# Binding the surface of RusA

The binder covers one face of a helix, and the loops beside it, on RusA, a prophage-encoded Holliday junction resolvase from Clostridia. This surface mixes greasy, polar and charged side chains, and the 79-residue minibinder meets it with a β-sheet.

Target: MKLIIQDIPPSNNKFMGRGTRYIQSIQYQEEKTKWEWLVKSALGRRSVNHIEKATVKITYYFKDRRRRDPDNYSGKFILDGLVRANILKDDSFSNIDLVLIGEYDKENPRTEIEIQEATKC

Starting design: EPLVVADSRITEAELAALVDSYPPGRPVAVLVVARGPREARRAGRTAARFARRHPEVELRVFPGTDGSRTYLYLRRAPQ

Predicted complex (target, then binder):
């Protein structure tokens, strides 16, 4: 399945080093809540399978070509949102292979999420 | 619980009609993503007007990168 979200999560650096730990914890929890709603909205009315094993590919389409490191865009909010939306059973190494891709699209910055369930034979 | 995605240019009247298209006992969530500062200012004005006239609907506003904002309008079931 493929989900398209008209936003990109903030860099992991946003939640490091500034302000009090209490304010940073609140901002972090709000971001988690936001991404849960964004994932649920992109899912729409589609049935969920509570997928146990999958490859999850996240492609970020950035508005500019500035340097961005993949470890600052690790997909933590997206993966947590997929679990909370009951799309994935869990987001551990036992459950998913994660692929992170950065692209450029000035006209339509966005996040695309592709989830391919692992097939057993 | 229905979750509806609405255009960032949705007017207060259109938003009210959308919410009212669901029976009063049924919870509904409407999500608006405003991309960039211009859309966020417009969506913010709509949100402020709607919140004043519809106190039964909870408004949550989430900041984003590059001046974007996400607006979540929640109507919960009455007691």
């Amino acid at each position: 399945m493929k989900l398209i979200i008209q936003d990109i999560p903030p860099s992991n650096n946003k939640f490091m080093g500034r302000g009090t730990r209490y304010i940073q914890s609140i901002q972090y929890q709000e971001e988690k809540t936001k991404w849960e709603w964004l994932v649920k909205s992109a899912l729409g009315r589609r049935s969920v399978n509570h997928i146990e094993k999958a490859t999850v590919k996240i492609t970020y389409y950035f508005k500019d070509r500035r340097r961005r490191d993949p470890d600052n865009y690790s997909g933590k909010f997206i993966l947590d949102g997929l679990v909370r939306a009951n799309i994935l059973k869990d987001d551990s190494f036992s459950n998913i292979d994660l692929v992170l891709i950065g692209e450029y699209d000035k006209e339509n910055p966005r996040t695309e999420i592709e989830i391919q369930e692992a097939t057993k034979c | 619980e229905p979750l509806v995605v609405a255009d960032s240019r949705i007017t207060e009247a259109e938003l009210a009609a959308l919410v009212d298209s669901y029976p009063p006992g049924r919870p509904v969530a409407v999500l608006v993503v405003a991309r960039g500062p211009r859309e966020a200012r417009r969506a913010g004005r709509t949100a402020a007007r709607f919140a004043r006239r519809h106190p039964e609907v909870e408004l949550r506003v989430f900041p984003g990168t590059d001046g974007s904002r996400t607006y979540l309008y929640l109507r919960r079931a009455p007691q």

All structures and outcomes here are computed predictions, not measurements. Substitutions always belong to the binder, and each candidate is compared with the working design, the best so far.

## 1. L31I, F62D, P63W

Binder L31 rests against target W37 and L38, and F62 against target T33 and K34. P63's backbone hydrogen-bonds to target K34. How do these substitutions affect predicted binding?

Result: Very unfavourably; no reliable pose emerges. Losing the aromatic ring at 62 may contribute, but the three effects cannot be separated.

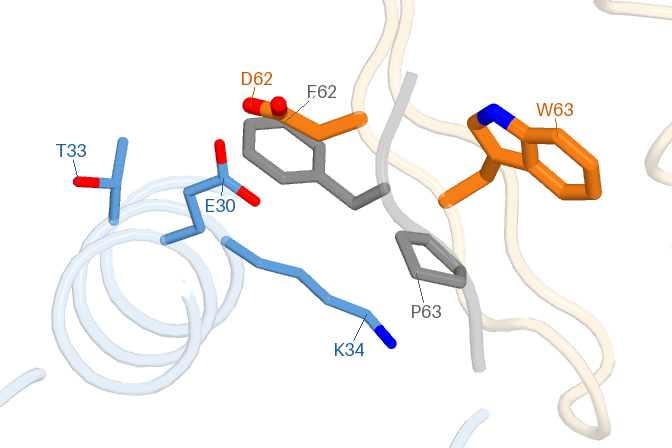
F62D and P63W overlaid on the earlier pose, with old side chains gray, new ones orange, and target E30, T33 and K34 blue. The close-ups each come from a single predicted structure, whose polar contacts are dashed; some don't hold up in repeat predictions, and the text doesn't count them.

## 2. R35H, L72M

Binder R35 hydrogen-bonds to target Q6, N108 and the P109 backbone, while L72 touches target W37. Is this candidate predicted to strengthen or weaken binding?

Result: Predicted to weaken it greatly, leaving its placement uncertain. Histidine may lack arginine's reach, though L72M could also be responsible.

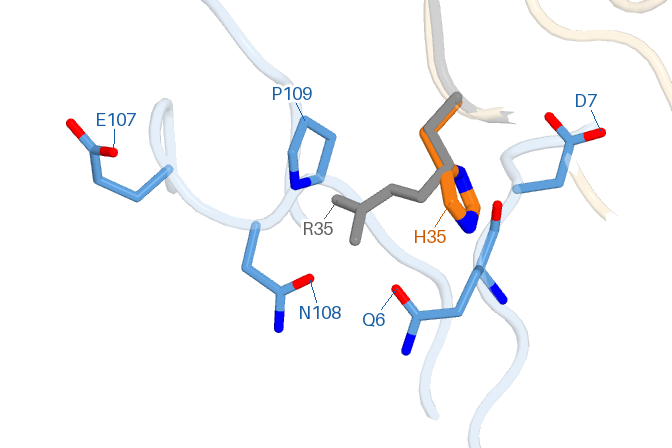
R35H overlaid on the earlier pose, near target Q6, N108 and P109.

## 3. P63D, T65L, T70E

Binder P63 bonds to target K34, T65 touches target P10, and T70 grazes target D7, K34 and L38. Is this combination neutral for predicted binding?

Result: No, it is highly detrimental, with no dependable pose. Two new carboxylates may be costly to bury.

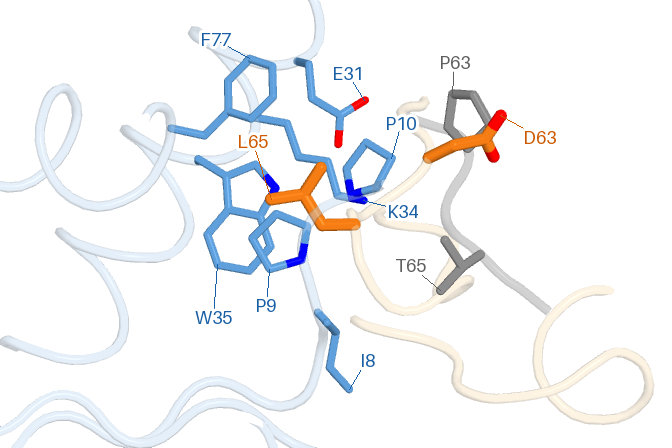
T65L and P63D overlaid on the earlier pose, near target I8, P10 and K34.

## 4. R60Y, T65S

Binder R60 brushes target T33, and T65 meets target P10. What happens to predicted binding?

Result: It suffers badly, and the binder cannot be placed reliably. Serine lacks threonine's methyl group, which may cost packing, but the tyrosine's share is unknown.

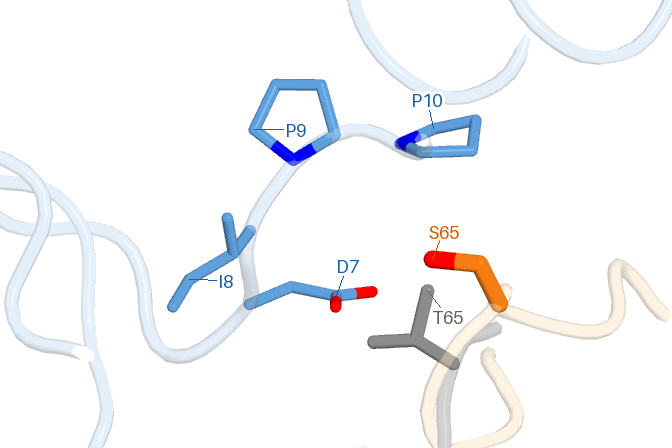
T65S overlaid on the earlier pose, near target D7, I8 and P10.

## 5. D66L

Binder D66 forms a salt bridge with target K63. Should leucine strengthen or weaken modelled binding?

Result: It is predicted to weaken it sharply, with no convincing pose. Leucine cannot pair with lysine's charge, so this lone substitution suggests that the bridge matters.

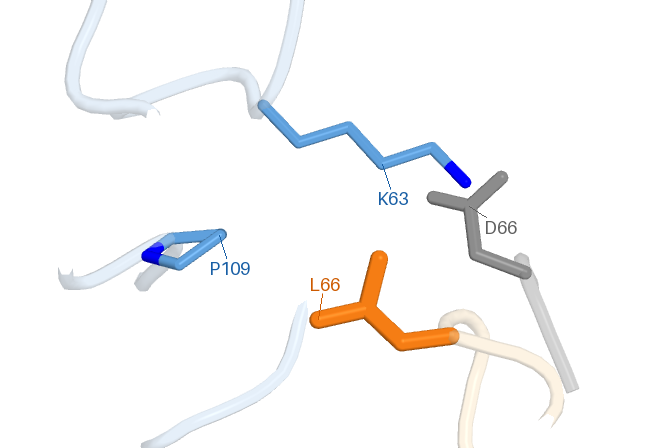
D66L beside target K63 and P109.

## 6. V33L, R35N, G64E

Binder V33 touches target Q6, R35 bonds to target Q6, N108 and P109, and G64 skims target D7 and K34. Are these substitutions neutral?

Result: No, predicted binding falls steeply and the pose is unresolved. Shortening residue 35 or crowding position 64 could explain it.

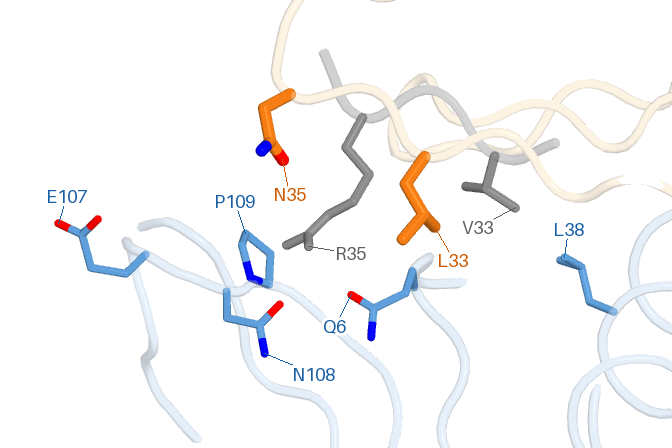
R35N and V33L overlaid on the earlier pose, near target Q6, L38 and N108.

## 7. R60Q, T65I

Binder R60 lightly contacts target T33, and T65 leans on target P10. How would you characterise the effect of this pair?

Result: Very favourable: predicted binding improves greatly, and this becomes the working design. I65 nestles against target D7, I8 and P109, and its backbone hydrogen-bonds to D7. Binder Q60 still only brushes target T33, while R35 loses its bond to target P109. Isoleucine's larger nonpolar surface probably suits this loop, although neither substitution is tested alone.

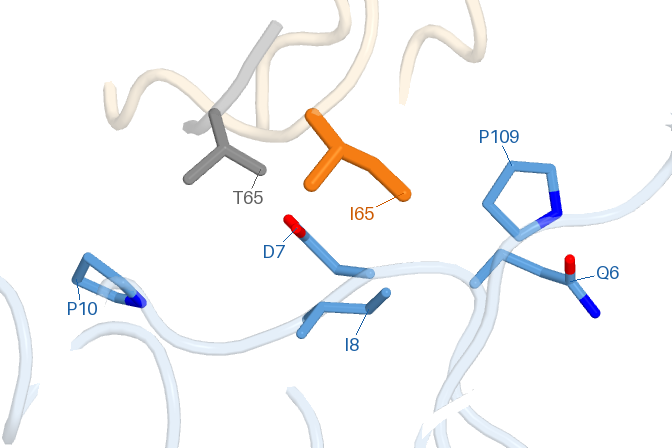
T65I among target D7, I8, P10 and P109.

## 8. R26E

Binder R26 lies in a loop with no lasting target contact. Does reversing its charge strengthen or weaken predicted binding?

Result: Predicted to strengthen it, so R26E is kept. E26 makes no lasting contact either, so the contacts leave the gain unexplained.

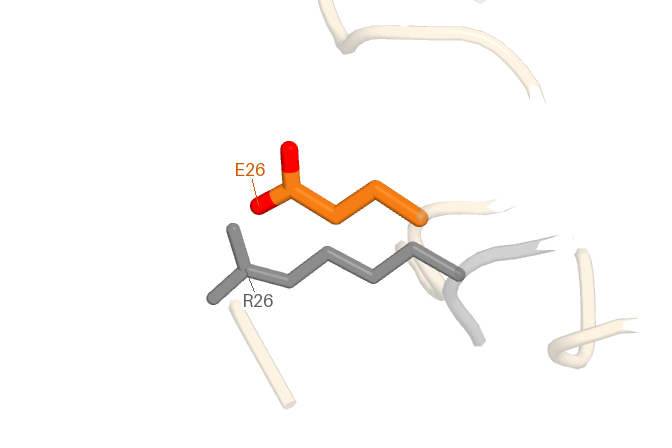
R26E, with no target residue close enough to draw.

## 9. A13E, V33L, Q60R

Binder A13, in the first helix, has no steady partner. V33 now only grazes target L38, and Q60 skims target T33. Is this set neutral for predicted binding?

Result: No, it is beneficial, and all three carry forward. The restored R60 forms a salt bridge with target E30, L33 meets target Q6, and binder V5 regains contact with target S41. E13 stays unengaged. Charge pairing and fuller packing plausibly help, though their shares are unknown.

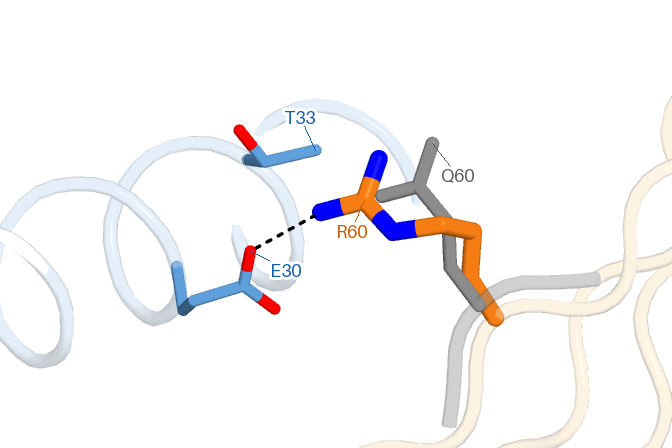
Q60R beside target E30 and T33.

## 10. I65E

Binder I65 fits against target D7, I8 and P109. What does glutamate do to predicted binding?

Result: Binding is expected to suffer heavily. E65 touches target P10 instead, and the backbone bond to target D7 disappears. Despite some gains elsewhere, hydrogen bonds to target N108 and K34 also go. A carboxylate probably fits poorly in a partly nonpolar site beside an aspartate.

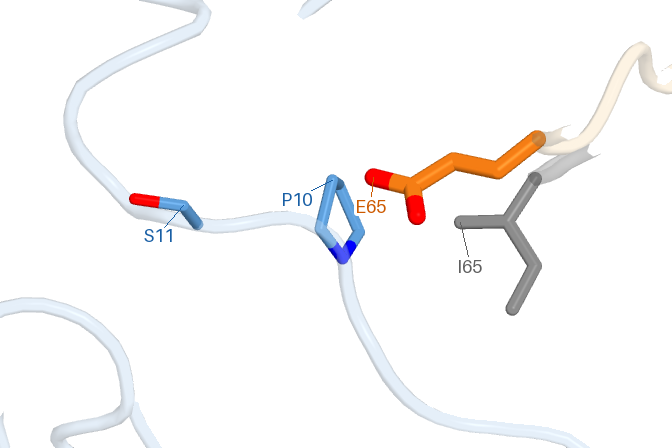
I65E near target P10 and S11, with the old binder overlaid on the new pose.

## 11. L3S

Binder L3, on the first strand, lies against target W37, K40 and S41. Is serine predicted to strengthen or weaken binding?

Result: Predicted to weaken it greatly. S3 retains target S41 and hydrogen-bonds to the backbone of target K40, but no longer covers W37. The new bond apparently cannot repay the lost hydrophobic packing.

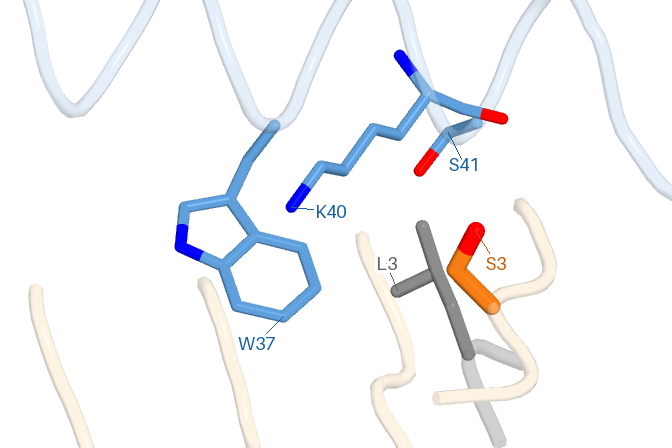
L3S beside target W37, K40 and S41.

## 12. R35E, I65V

Binder R35 hydrogen-bonds to target Q6 and N108, and I65 contacts target D7, I8 and P109. Is this pair neutral?

Result: No, it is very detrimental to predicted binding. E35 touches target Q6 but makes neither hydrogen bond, V65 scarcely reaches target D7 and I8, and binder R60 loses its salt bridge. Both shortened side chains may contribute.

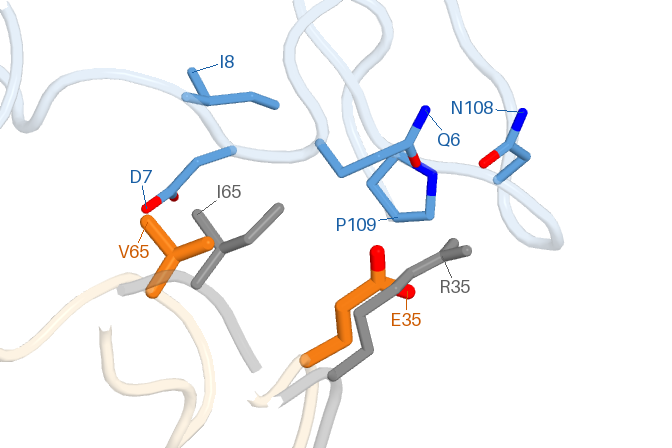
I65V and R35E near target Q6, D7, I8 and N108.

## 13. L3G, A48V, I65S

Binder L3 covers target W37, K40 and S41, and I65 covers target D7, I8 and P109. A48, in the second helix, has no regular contact. How does predicted binding respond?

Result: Very unfavourably, with no trustworthy pose. Stripping nonpolar side chains from two separate patches is the likely cause.

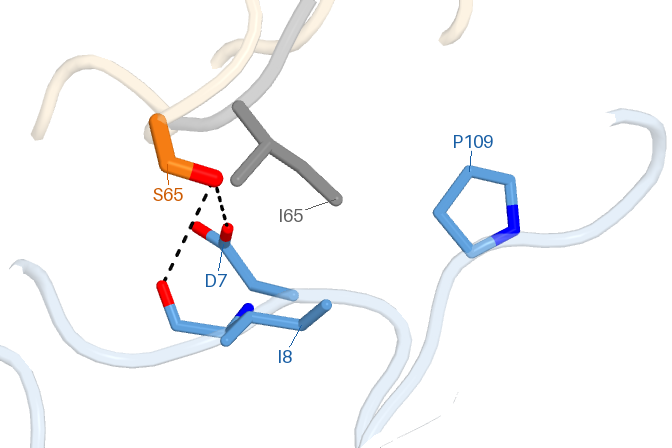
I65S beside target D7, I8 and P109.

## 14. Y22R, I65S

Binder Y22 is a loop residue without a steady partner, while I65 sits against target D7, I8 and P109. Is binding expected to strengthen or weaken?

Result: Expected to weaken severely. S65 hydrogen-bonds to target D7 but loses isoleucine's packing, binder R60 loses its bridge, and R22 remains unengaged. A polar bond again seems a poor replacement for bulk, though Y22R may contribute.

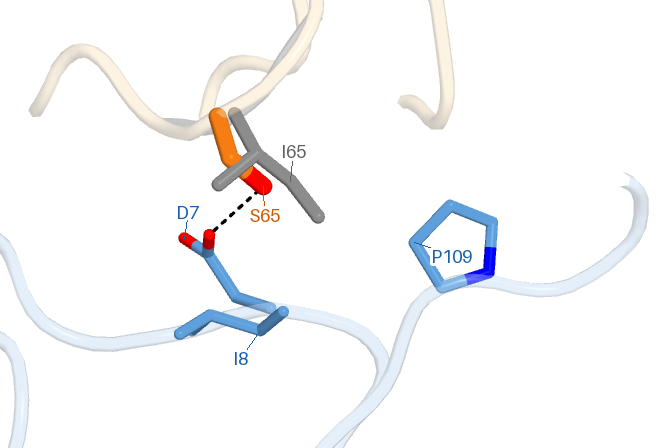
I65S with target D7, I8 and P109.

## 15. G64R, L72I, L74I

Binder G64 skims target D7 and K34, while L72 and L74, on the fourth strand, press against target W37. Are these substitutions neutral?

Result: No, modelled binding is far worse, without a clear pose. Arginine may crowd the interface, or the differently branched isoleucines may fit the tryptophan poorly.

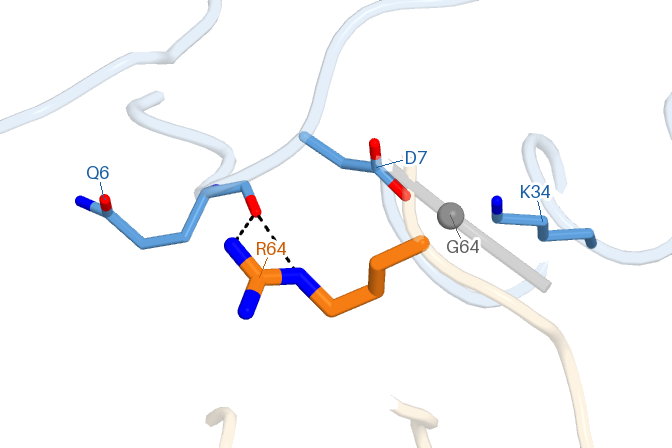
G64R near target Q6, D7 and K34.

## 16. L3S, A16R, D66A

Binder L3 contacts target W37, K40 and S41, and D66 pairs with target K63. A16, in the first helix, has no stable contact. What is the predicted effect?

Result: Very unfavourable for binding. S3 only grazes leucine's former partners, A66 loses the salt bridge, and R16 finds no partner. The losses at 3 and 66 probably both count, as candidates 11 and 5 suggest.

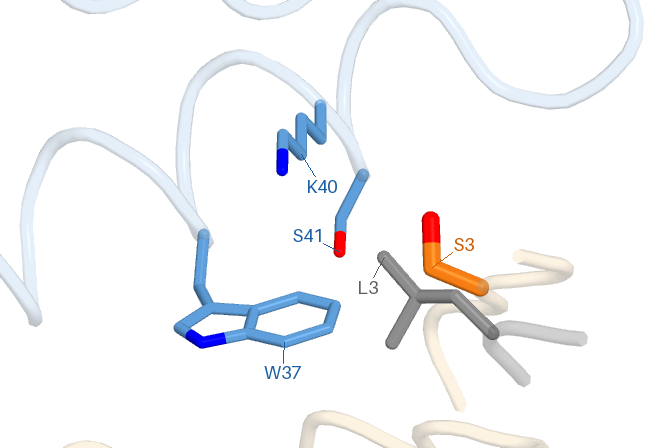
L3S with target W37, K40 and S41.

## What this target wants

The best design is candidate 9, which carries A13E, R26E, V33L and T65I and is predicted to bind far better than the start.

Final design: EPLVVADSRITEEELAALVDSYPPGEPVAVLVLARGPREARRAGRTAARFARRHPEVELRVFPGIDGSRTYLYLRRAPQ

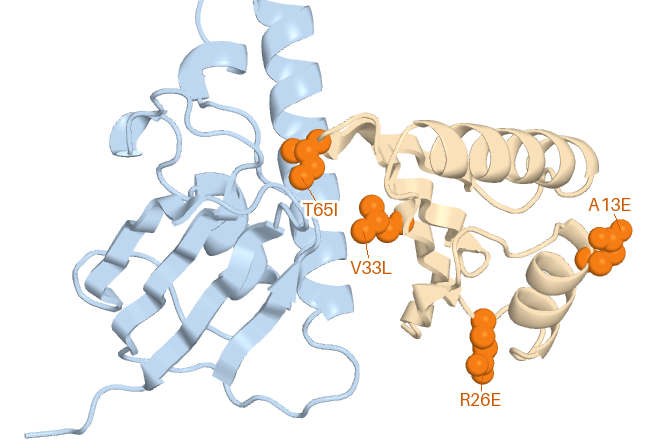
The final complex, with the target pale blue, the binder pale orange and side chains that differ from the start as orange spheres.

The predictions favour a nonpolar cluster around target W37, supplied by binder L3, A29, L31, L72 and L74. They also favour isoleucine at 65, against target D7, I8 and P109. Between these patches, binder F62 and the P63 backbone engage target K34.

Complementary polar groups complete the modelled interface: binder D66 pairs with target K63, R60 pairs with target E30, and R35 hydrogen-bonds to target Q6 and N108. Glutamate at binder position 26 is also favoured, for reasons the contacts do not reveal.

The clearest things to avoid, each predicted to be harmful alone, are serine at 3, glutamate at 65 and leucine at 66. Evidence against replacing R35, shrinking I65 or enlarging G64 is less direct, because it comes only from combined substitutions.